Researcher: The target is a PqqD family protein from the Bacteroidota/Chlorobiota group: MPLSFKERKQILKTTNTLELTPVKLQADEVDDENLVTIIYPKFKNEIAKKLIVPRLKSADFRIKLEKFGSAVWMNMDGRKKVHEIIKIVSNEFGDELIQSEERVIKFIFQLYEQKLISFNEINR

The starting binder is an antibody Fv: VH: EVQLVESGGGLVQPGGSLRLSCAASGFTIGIYRMHWVRQAPGKGLEWVASITPQLNVISYADSVKGRFTISADTSKNTAYLQMNSLRAEDTAVYYCAREELFFSESPTPRGMEYWGQGTLVTVSS VL: DIQMTQSPSSLSASVGDRVTITCRASQSVNQYLAWYQQKPGKAPKLLIYSASNLQSGVPSRFSGSRSGTDFTLTISSLQPEDFATYYCQQYLRLPYTFGQGTKVEIK

Computed backbone of the complex, before any changes:
């Protein structure tokens, strides 16, 4: 059964962010340099898609991530928790990524706030 | 030069409506998170609403949900706040502010780095 | 929601004084705490972001620091133009929340 908005808000309030499991809500493309572009449809409504999208230059907004954000996104497999993603990305970038825990957490909150991800713990 | 200019404030009776505008120049609003922040006379700052225009992703403070509607017109490079069912406690200067999102080339997120000068809304009998 | 508690609510100081303003978050905001300056009749101006990073064009007499959920804005030598109200703000996640403000009065 789907969780209500209030139930989702309560779970996020009471769950340590590091224990959340991010889940992608959008498709993506990965280029030859392992940089991710998130593919966001311009119209979510199926009727608007059929009427408007064929008249447009592109059906999507494209959100290009830099190498750090790309690595975080690519490690969101629906099974890894935030703390596991932080560990993998920190090992990959070493000293190049200062304060990796805090930066990954902020990025994950931005992705969630922008409806680009959800979490398994609230995604029903 | 980045500029934000609010307009549309004025005197309105309780239960009335106003529409605020935030005209942006020096950047394109589509990929930024645009915020409305208000300040009641002699009081502190309160976040009201935000929109990411390109994604049409919207958030509201609990105090205004169901009464206020944020929107944007990227062709006019302008964000809007439609305020309905106004109450005395909505009396404030309303500021528009810009926030840059996502890790691009910036190493450290800055929050609300650019603000307009505000527009006054007075809700009084 | 994350509550931000500033102290003091107001203070008076002389030109040249060292001024310290504190802000406490009700829960962790990591480093995502900003300080704003607001002069009468003007919009807020970003001074410090990410707890301790000085915004471009802001004088070096301003600095910020963090100890856990406690944050401090310091003005090392108060100038006449520093008469203003100062606000902290968490921007870890929505809803963004502000401290209630600290009014700095010169003389």
């Amino acid at each position: 059964m789907p969780l209500s908005f209030k139930e989702r808000k309560q779970i996020l309030k009471t769950t340590n962010t590091l224990e959340l499991t991010p889940v992608k809500l959008q498709a993506d493309e990965v280029d030859d340099e392992n940089l991710v572009t998130i593919i966001y449809p311009k119209f979510k409504n199926e009727i608007a898609k059929k009427l408007i999208v064929p008249r447009l230059k592109s059906a999507d907004f494209r959100i290009k991530l830099e190498k750090f954000g790309s690595a975080v996104w690519m490690n969101m497999d629906g099974r890894k928790k935030v703390h596991e993603i932080i560990k993998i990305v920190s090992n990959e970038f070493g000293d190049e990524l200062i304060q990796s825990e805090e930066r990954v957490i902020k990025f994950i909150f931005q992705l969630y706030e922008q409806k680009l991800i959800s979490f398994n713990e609230i995604n029903r | 030069e980045v500029q934000l200019v609010e307009s549309g404030g004025g005197l309105v009776q309780p239960g009335g409506s106003l529409r605020l505008s935030c005209a942006a120049s020096g950047f394109t609003i589509g990929i930024y998170r645009m915020h409305w922040v208000r300040q009641a006379p002699g009081k502190g700052l309160e976040w009201v609403a935000s929109i990411t225009p390109q994604l049409n992703v919207i958030s509201y403070a609990d105090s205004v949900k169901g009464r206020f509607t944020i929107s944007a017109d990227t062709s006019k490079n302008t964000a809007y706040l439609q305020m309905n069912s106004l109450r005395a406690e909505d009396t404030a200067v309303y500021y528009c502010a810009r926030e840059e999102l996502f890790f691009s080339e910036s190493p450290t997120p800055r929050g609300m780095e650019y603000w307009g000068q505000g527009t006054l809304v007075t809700v009084s009998s | 929601d994350i509550q931000m508690t500033q102290s003091p609510s107001s203070l008076s100081a002389s030109v040249g004084d060292r001024v310290t303003i504190t802000c406490r978050a009700s829960q962790s905001v990591n480093q995502y705490l900003a300080w704003y300056q607001q002069k009468p009749g003007k919009a807020p101006k970003l001074l410090i972001y990410s707890a301790s990073n000085l915004q471009s064009g802001v004088p070096s007499r301003f600095s910020g620091s963090r100890s856990g959920t406690d944050f401090t804005l310091t003005i090392s030598s108060l100038q006449p133009e520093d008469f203003a109200t100062y606000y902290c703000q968490q921007y870890l996640r929505l809803p963004y929340t502000f401290g209630q403000g600290t009014k700095v009065e010169i003389k």

What does the site look like?

Modeller: All structures and outcomes here are computational estimates, and none has been measured. H: and L: mark the binder's heavy and light chains, each numbered sequentially; unprefixed residues are the target's. The light chain meets a helical stretch at Glu102, Lys106, Phe109 and Glu113. The heavy chain covers Phe107, Gln110 and Gln114 and reaches the strand residues Tyr40, Phe61 and Ile63.

Researcher: The first round is H:p.Ser104Tyr + L:p.Leu92Ala. H:Ser104, in CDR-H3, grazes Glu66. L:Leu92, in CDR-L3, rests on Phe109 and hydrogen-bonds through its backbone to Lys106. Does this outperform the parent?

Modeller: No, it is predicted to underperform, so the parent stays. H:Tyr104 reaches Ile63, but L:Ala92 hardly meets the target, and L:Tyr96 loses its hydrogen bond to Lys106. Alanine may be too short to brace the loop against Phe109.

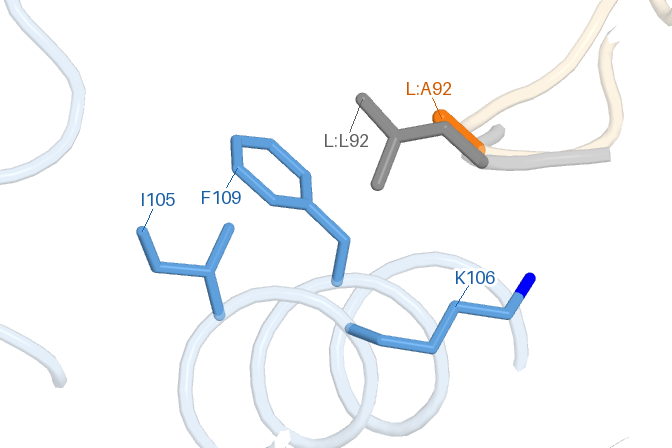
L:p.Leu92Ala near Ile105, Lys106 and Phe109, with the old side chain gray, the new one orange and target residues blue. Dashes in these pictures mark polar contacts in a single prediction; the text goes by what most predictions agree on, which may be fewer bonds.

Researcher: At the same positions, is H:p.Ser104Asp + L:p.Leu92Gly a tighter or looser binder?

Modeller: Far looser in the prediction, with no reliable pose. Glycine removes the side chain that meets Phe109, and aspartate could repel Glu66. Either might be responsible.

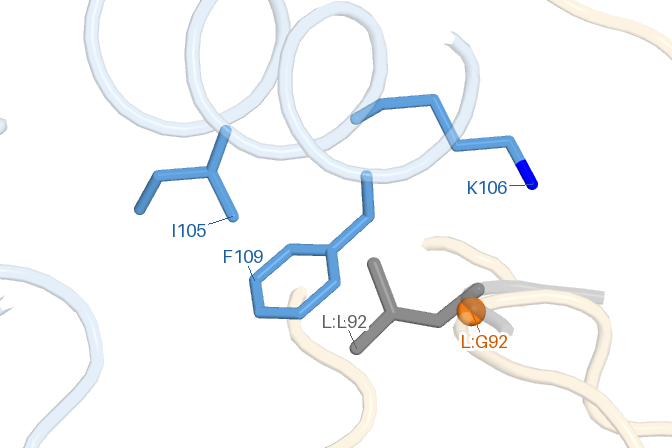
L:p.Leu92Gly near Ile105, Lys106 and Phe109.

Researcher: H:Val57, in CDR-H2, lies against Gln114 and Lys115. L:Leu94 touches Glu113 and bonds to it through the backbone. With H:p.Val57Ser + L:p.Leu94Phe, would the complex be more or less stable?

Modeller: Much less stable, as modelled, and its arrangement is uncertain. Serine offers less nonpolar surface, while phenylalanine may crowd Glu113.

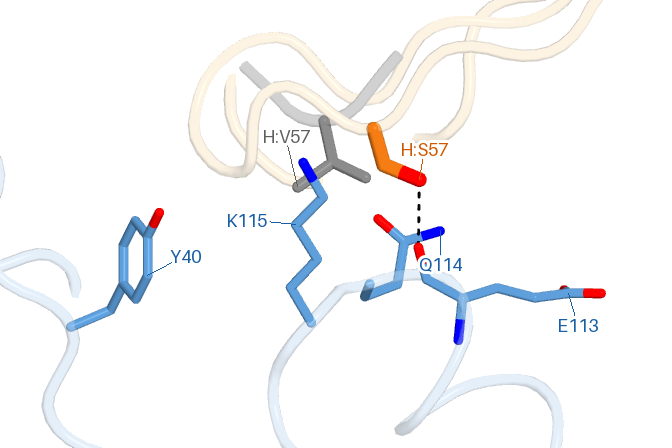
H:p.Val57Ser near Tyr40, Glu113, Gln114 and Lys115.

Researcher: Take H:p.Ser104Tyr + L:p.Asn30Leu. The serine skims Glu66, and L:Asn30, in CDR-L1, contacts Glu102. Does this beat the parent?

Modeller: Yes, it is predicted to, and it becomes the parent. H:Tyr104 still only skims Glu66, whereas L:Leu30 keeps Glu102 and adds Ile105. That hydrophobic contact is a plausible gain, though neither edit appears alone.

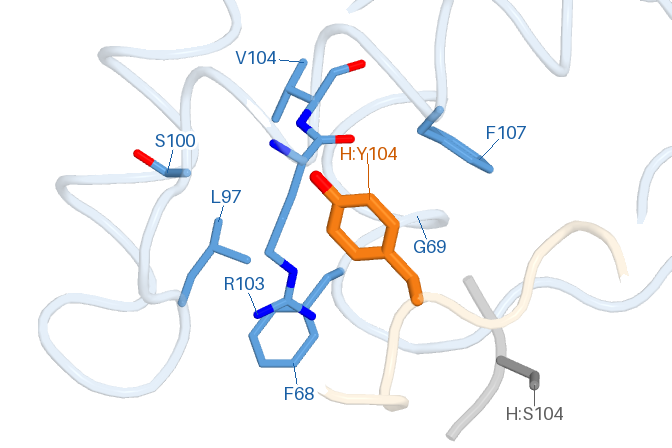
H:p.Ser104Tyr near Phe68, Arg103 and Phe107, with the old binder laid onto the new pose.

Researcher: H:Phe102 sits among Ile63, Phe107, Gln110, Leu111, Gln114 and Leu116, with a backbone hydrogen bond to Gln110. H:Glu105 brushes Glu66. Is H:p.Phe102Leu + H:p.Glu105Asp tighter or looser?

Modeller: Neither; predicted affinity roughly matches the parent, which stays. H:Leu102 keeps Phe107 and the Gln110 bond and touches Lys106, while H:Phe103 picks up Leu116. H:Asp105 presses close to the like-charged Glu66, so gains and costs may cancel.

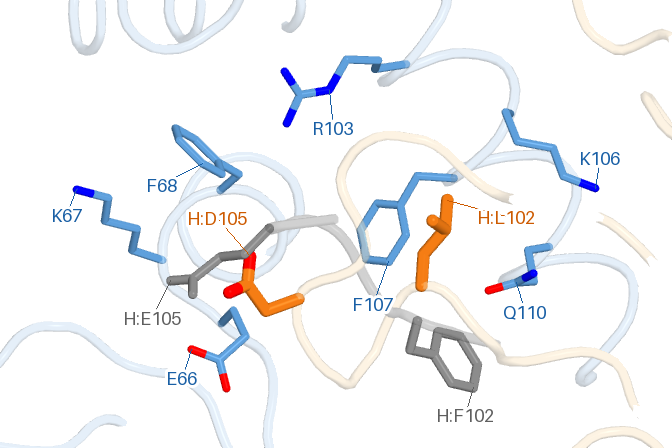
H:p.Phe102Leu + H:p.Glu105Asp near Glu66, Phe107 and Gln110.

Researcher: L:Tyr32 lies against Glu102 and Lys106 and hydrogen-bonds to the Glu102 backbone. L:Leu94 holds Glu113. What would L:p.Tyr32His + L:p.Leu94Lys do to stability?

Modeller: The computed complex is far less stable, with no dependable placement. Lysine beside Glu113 sounds attractive, but this pair shows no benefit, and there are no contacts to explain why.

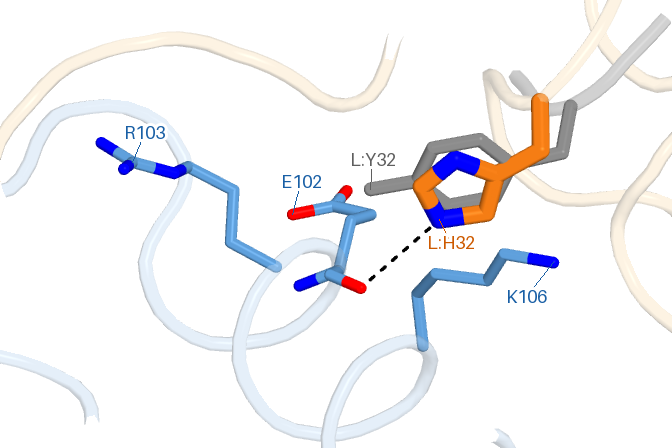
L:p.Tyr32His near Glu102, Arg103 and Lys106.

Researcher: H:Leu55 covers Tyr40 and Ile63. L:Leu92 now touches Thr14 as well as Phe109, and still bonds to Lys106. Does H:p.Leu55Glu + L:p.Leu92Ser outperform the parent?

Modeller: No, it is predicted to fall far short, without a convincing pose. Both edits put polar groups against largely nonpolar surfaces, which probably costs packing and makes shedding water harder.

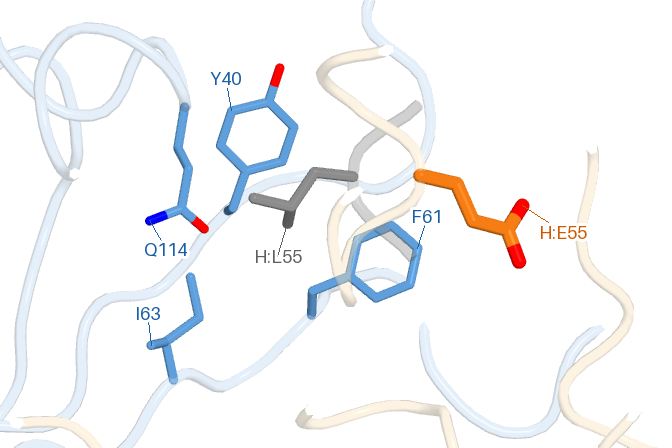
H:p.Leu55Glu near Tyr40, Phe61, Ile63 and Gln114.

Researcher: L:Leu30 contacts Glu102 and Ile105, and L:Tyr96 hydrogen-bonds to Lys106. Is L:p.Leu30Phe + L:p.Tyr96Met tighter or looser?

Modeller: Expected affinity is about the same, and the parent remains. L:Phe30 covers the same residues, L:Met96 makes no lasting contact, and L:Tyr32 loses its bond to Glu102. Those hydrogen bonds may be individually dispensable, or the larger ring may compensate.

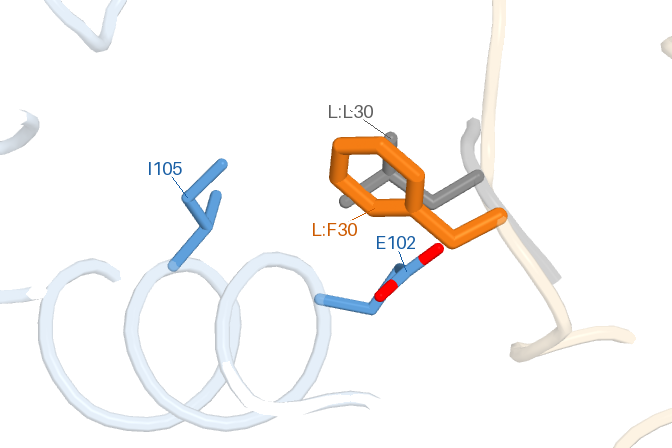
L:p.Leu30Phe near Glu102 and Ile105.

Researcher: H:Glu100 just reaches Gln110, while L:Tyr32 spans Glu102 and Lys106. Would H:p.Glu100Asp + L:p.Tyr32Ala make the complex more or less stable?

Modeller: Less stable, by prediction. H:Asp100 remains marginal, L:Ala32 loses steady contact, and L:Gln31 no longer bonds to Gln99. H:Phe103 gains packing and L:Arg66 pairs with Glu102, but these apparently cannot replace the ring.

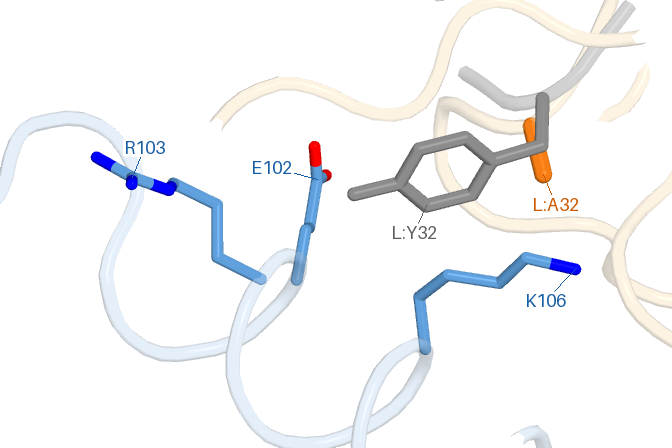
L:p.Tyr32Ala near Glu102, Arg103 and Lys106.

Researcher: H:p.Tyr104Arg + L:p.Tyr32Arg replaces the tyrosine grazing Glu66 and the one on Glu102 and Lys106. Does it do better than the parent?

Modeller: No, it is predicted to do far worse, and no trustworthy pose emerges. Although each position has a glutamate nearby, Arg103 and Lys106 could repel the added positive charge.

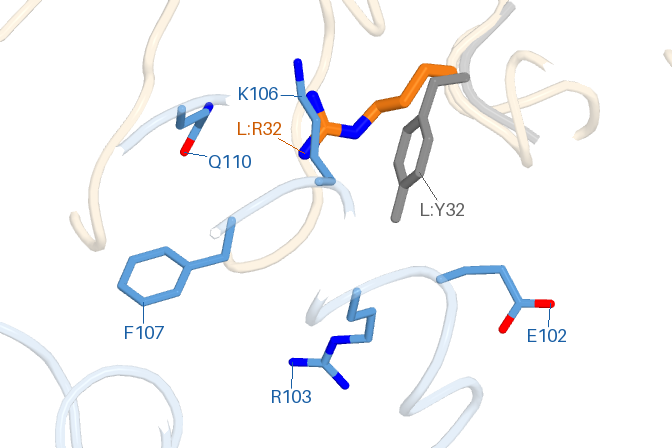
L:p.Tyr32Arg near Glu102, Arg103 and Lys106, with the variant laid onto the earlier design's pose.

Researcher: L:Arg93 leans on Phe109, and L:Tyr32 has its usual partners, Glu102 and Lys106. Is L:p.Tyr32His + L:p.Arg93Tyr tighter or looser?

Modeller: Looser, as computed. Yet L:His32 keeps the tyrosine's contacts, L:Tyr93 stays on Phe109, and H:Glu99 gains a salt bridge to Lys106, so the contacts don't explain the drop. Since histidine allows a pose here, L:Lys94 probably contributed to the larger loss in its earlier pairing.

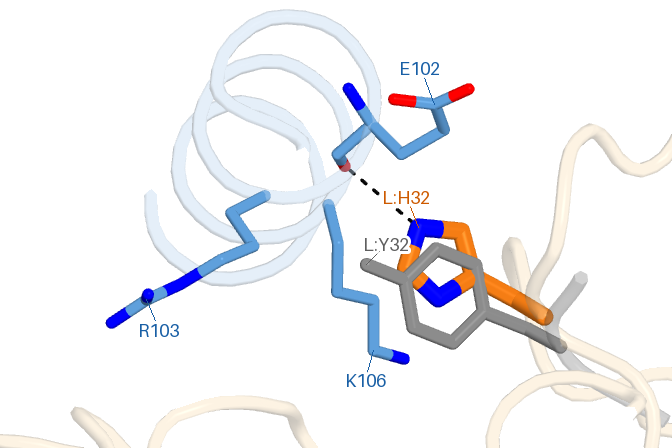
L:p.Tyr32His near Glu102, Arg103 and Lys106.

Researcher: L:p.Tyr32Ser + L:p.Leu92Phe changes two residues that meet Lys106, the first also touching Glu102 and the second Thr14 and Phe109. Would the complex be more or less stable?

Modeller: Less stable in the model. Both new residues make only glancing contact, and the L:Tyr96 bond to Lys106 disappears. L:Phe92 fails to pack against Phe109, suggesting that shape matters there as well as hydrophobicity.

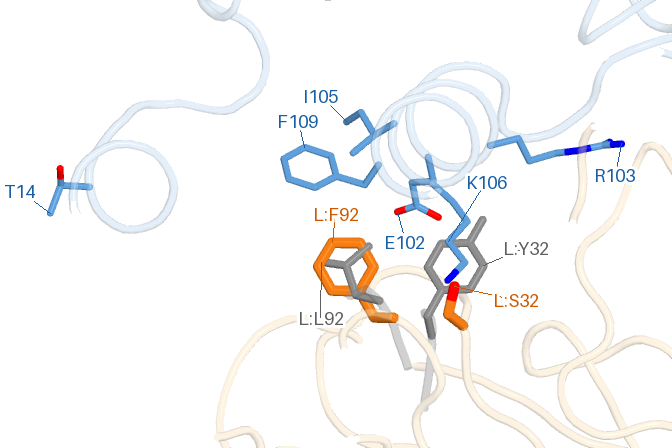
L:p.Tyr32Ser + L:p.Leu92Phe near Glu102, Lys106 and Phe109.

Researcher: L:Gln27 hydrogen-bonds to the side chain and backbone of Thr14, and L:Tyr32 to the Glu102 backbone. Does L:p.Gln27Ala + L:p.Tyr32Asn outperform the parent?

Modeller: No, it is predicted to underperform badly. L:Ala27 lets go of Thr14, L:Asn32 retains only Lys106, and the bond from L:Gln31 to Gln99 goes too. CDR-L1 seems to lose several supports at once.

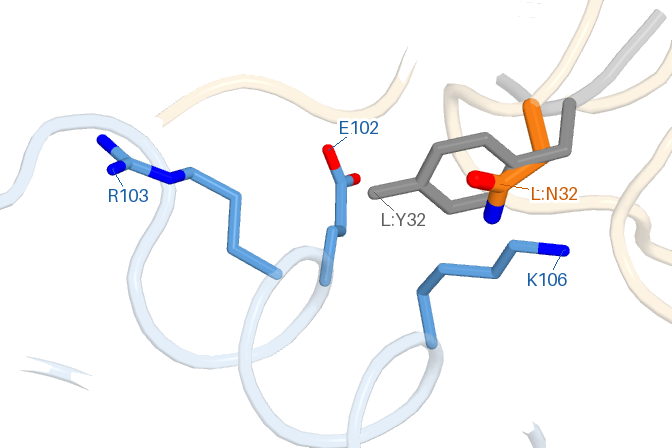
L:p.Tyr32Asn near Glu102, Arg103 and Lys106.

Researcher: H:Phe102 fills the patch around Phe107, Leu111 and Leu116. L:Gln31 bonds to Gln99 and touches Glu102. Is H:p.Phe102Leu + L:p.Gln31Ser tighter or looser?

Modeller: Tighter, by prediction, and it becomes the parent. L:Ser31 hydrogen-bonds to Glu102 through both side chain and backbone. H:Leu102 keeps Phe107 and Gln110, while H:Phe103 gains Leu111, Gln114 and a backbone-to-backbone bond with Glu66. The smaller leucine may make room for its neighbour. It only tied when paired with H:Asp105, so either the serine helps or that aspartate hid a gain.

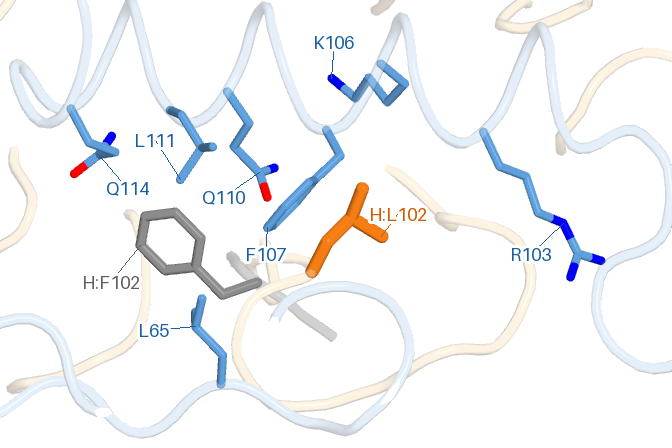
H:p.Phe102Leu near Phe107, Gln110, Leu111 and Gln114.

Researcher: Which design comes out best overall?

Modeller: That one, carrying H:p.Phe102Leu + H:p.Ser104Tyr + L:p.Asn30Leu + L:p.Gln31Ser. It is predicted to bind far better than the start, with moderate confidence in its interface. Its sequence is: VH: EVQLVESGGGLVQPGGSLRLSCAASGFTIGIYRMHWVRQAPGKGLEWVASITPQLNVISYADSVKGRFTISADTSKNTAYLQMNSLRAEDTAVYYCAREELLFYESPTPRGMEYWGQGTLVTVSS VL: DIQMTQSPSSLSASVGDRVTITCRASQSVLSYLAWYQQKPGKAPKLLIYSASNLQSGVPSRFSGSRSGTDFTLTISSLQPEDFATYYCQQYLRLPYTFGQGTKVEIK

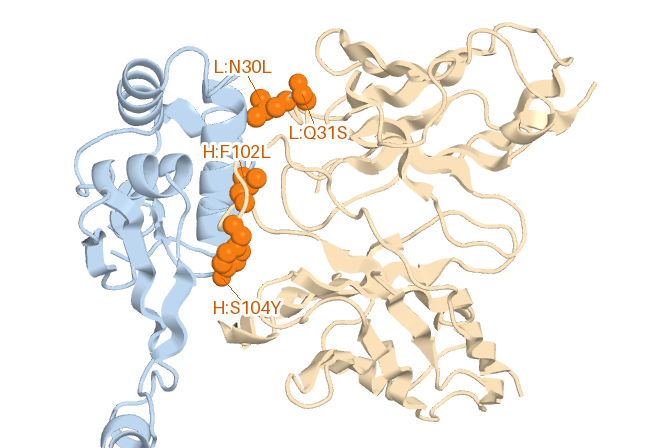
The whole final complex, with the target pale blue, the binder pale orange and side chains that differ from the start as orange spheres.

Researcher: What does this target want from a binder?

Modeller: The predictions favor nonpolar cover on the heavy-chain side: H:Leu55 on Tyr40 and Ile63, H:Val57 on Gln114 and Lys115, H:Leu102 on Phe107, and aromatic H:Phe103 reaching Leu111 and Leu116. H:Tyr104 ends up against Ile63.

On the light-chain side, they favor leucine or phenylalanine at L:30 over Ile105, a small hydrogen-bonding serine at L:31 beside Glu102, tyrosine at L:32, and leucines at L:92 and L:94, whose backbones bond to Lys106 and Glu113. Salt bridges complete the modelled interface: H:Arg33 with Glu113, H:Glu99 with Lys106, and L:Arg66 with Glu102.

They argue against replacing L:Tyr32 or L:Leu92, making the CDR-H2 contacts polar, or adding charge merely because an opposite charge is nearby. Every edit came in a pair, so these preferences remain inferences.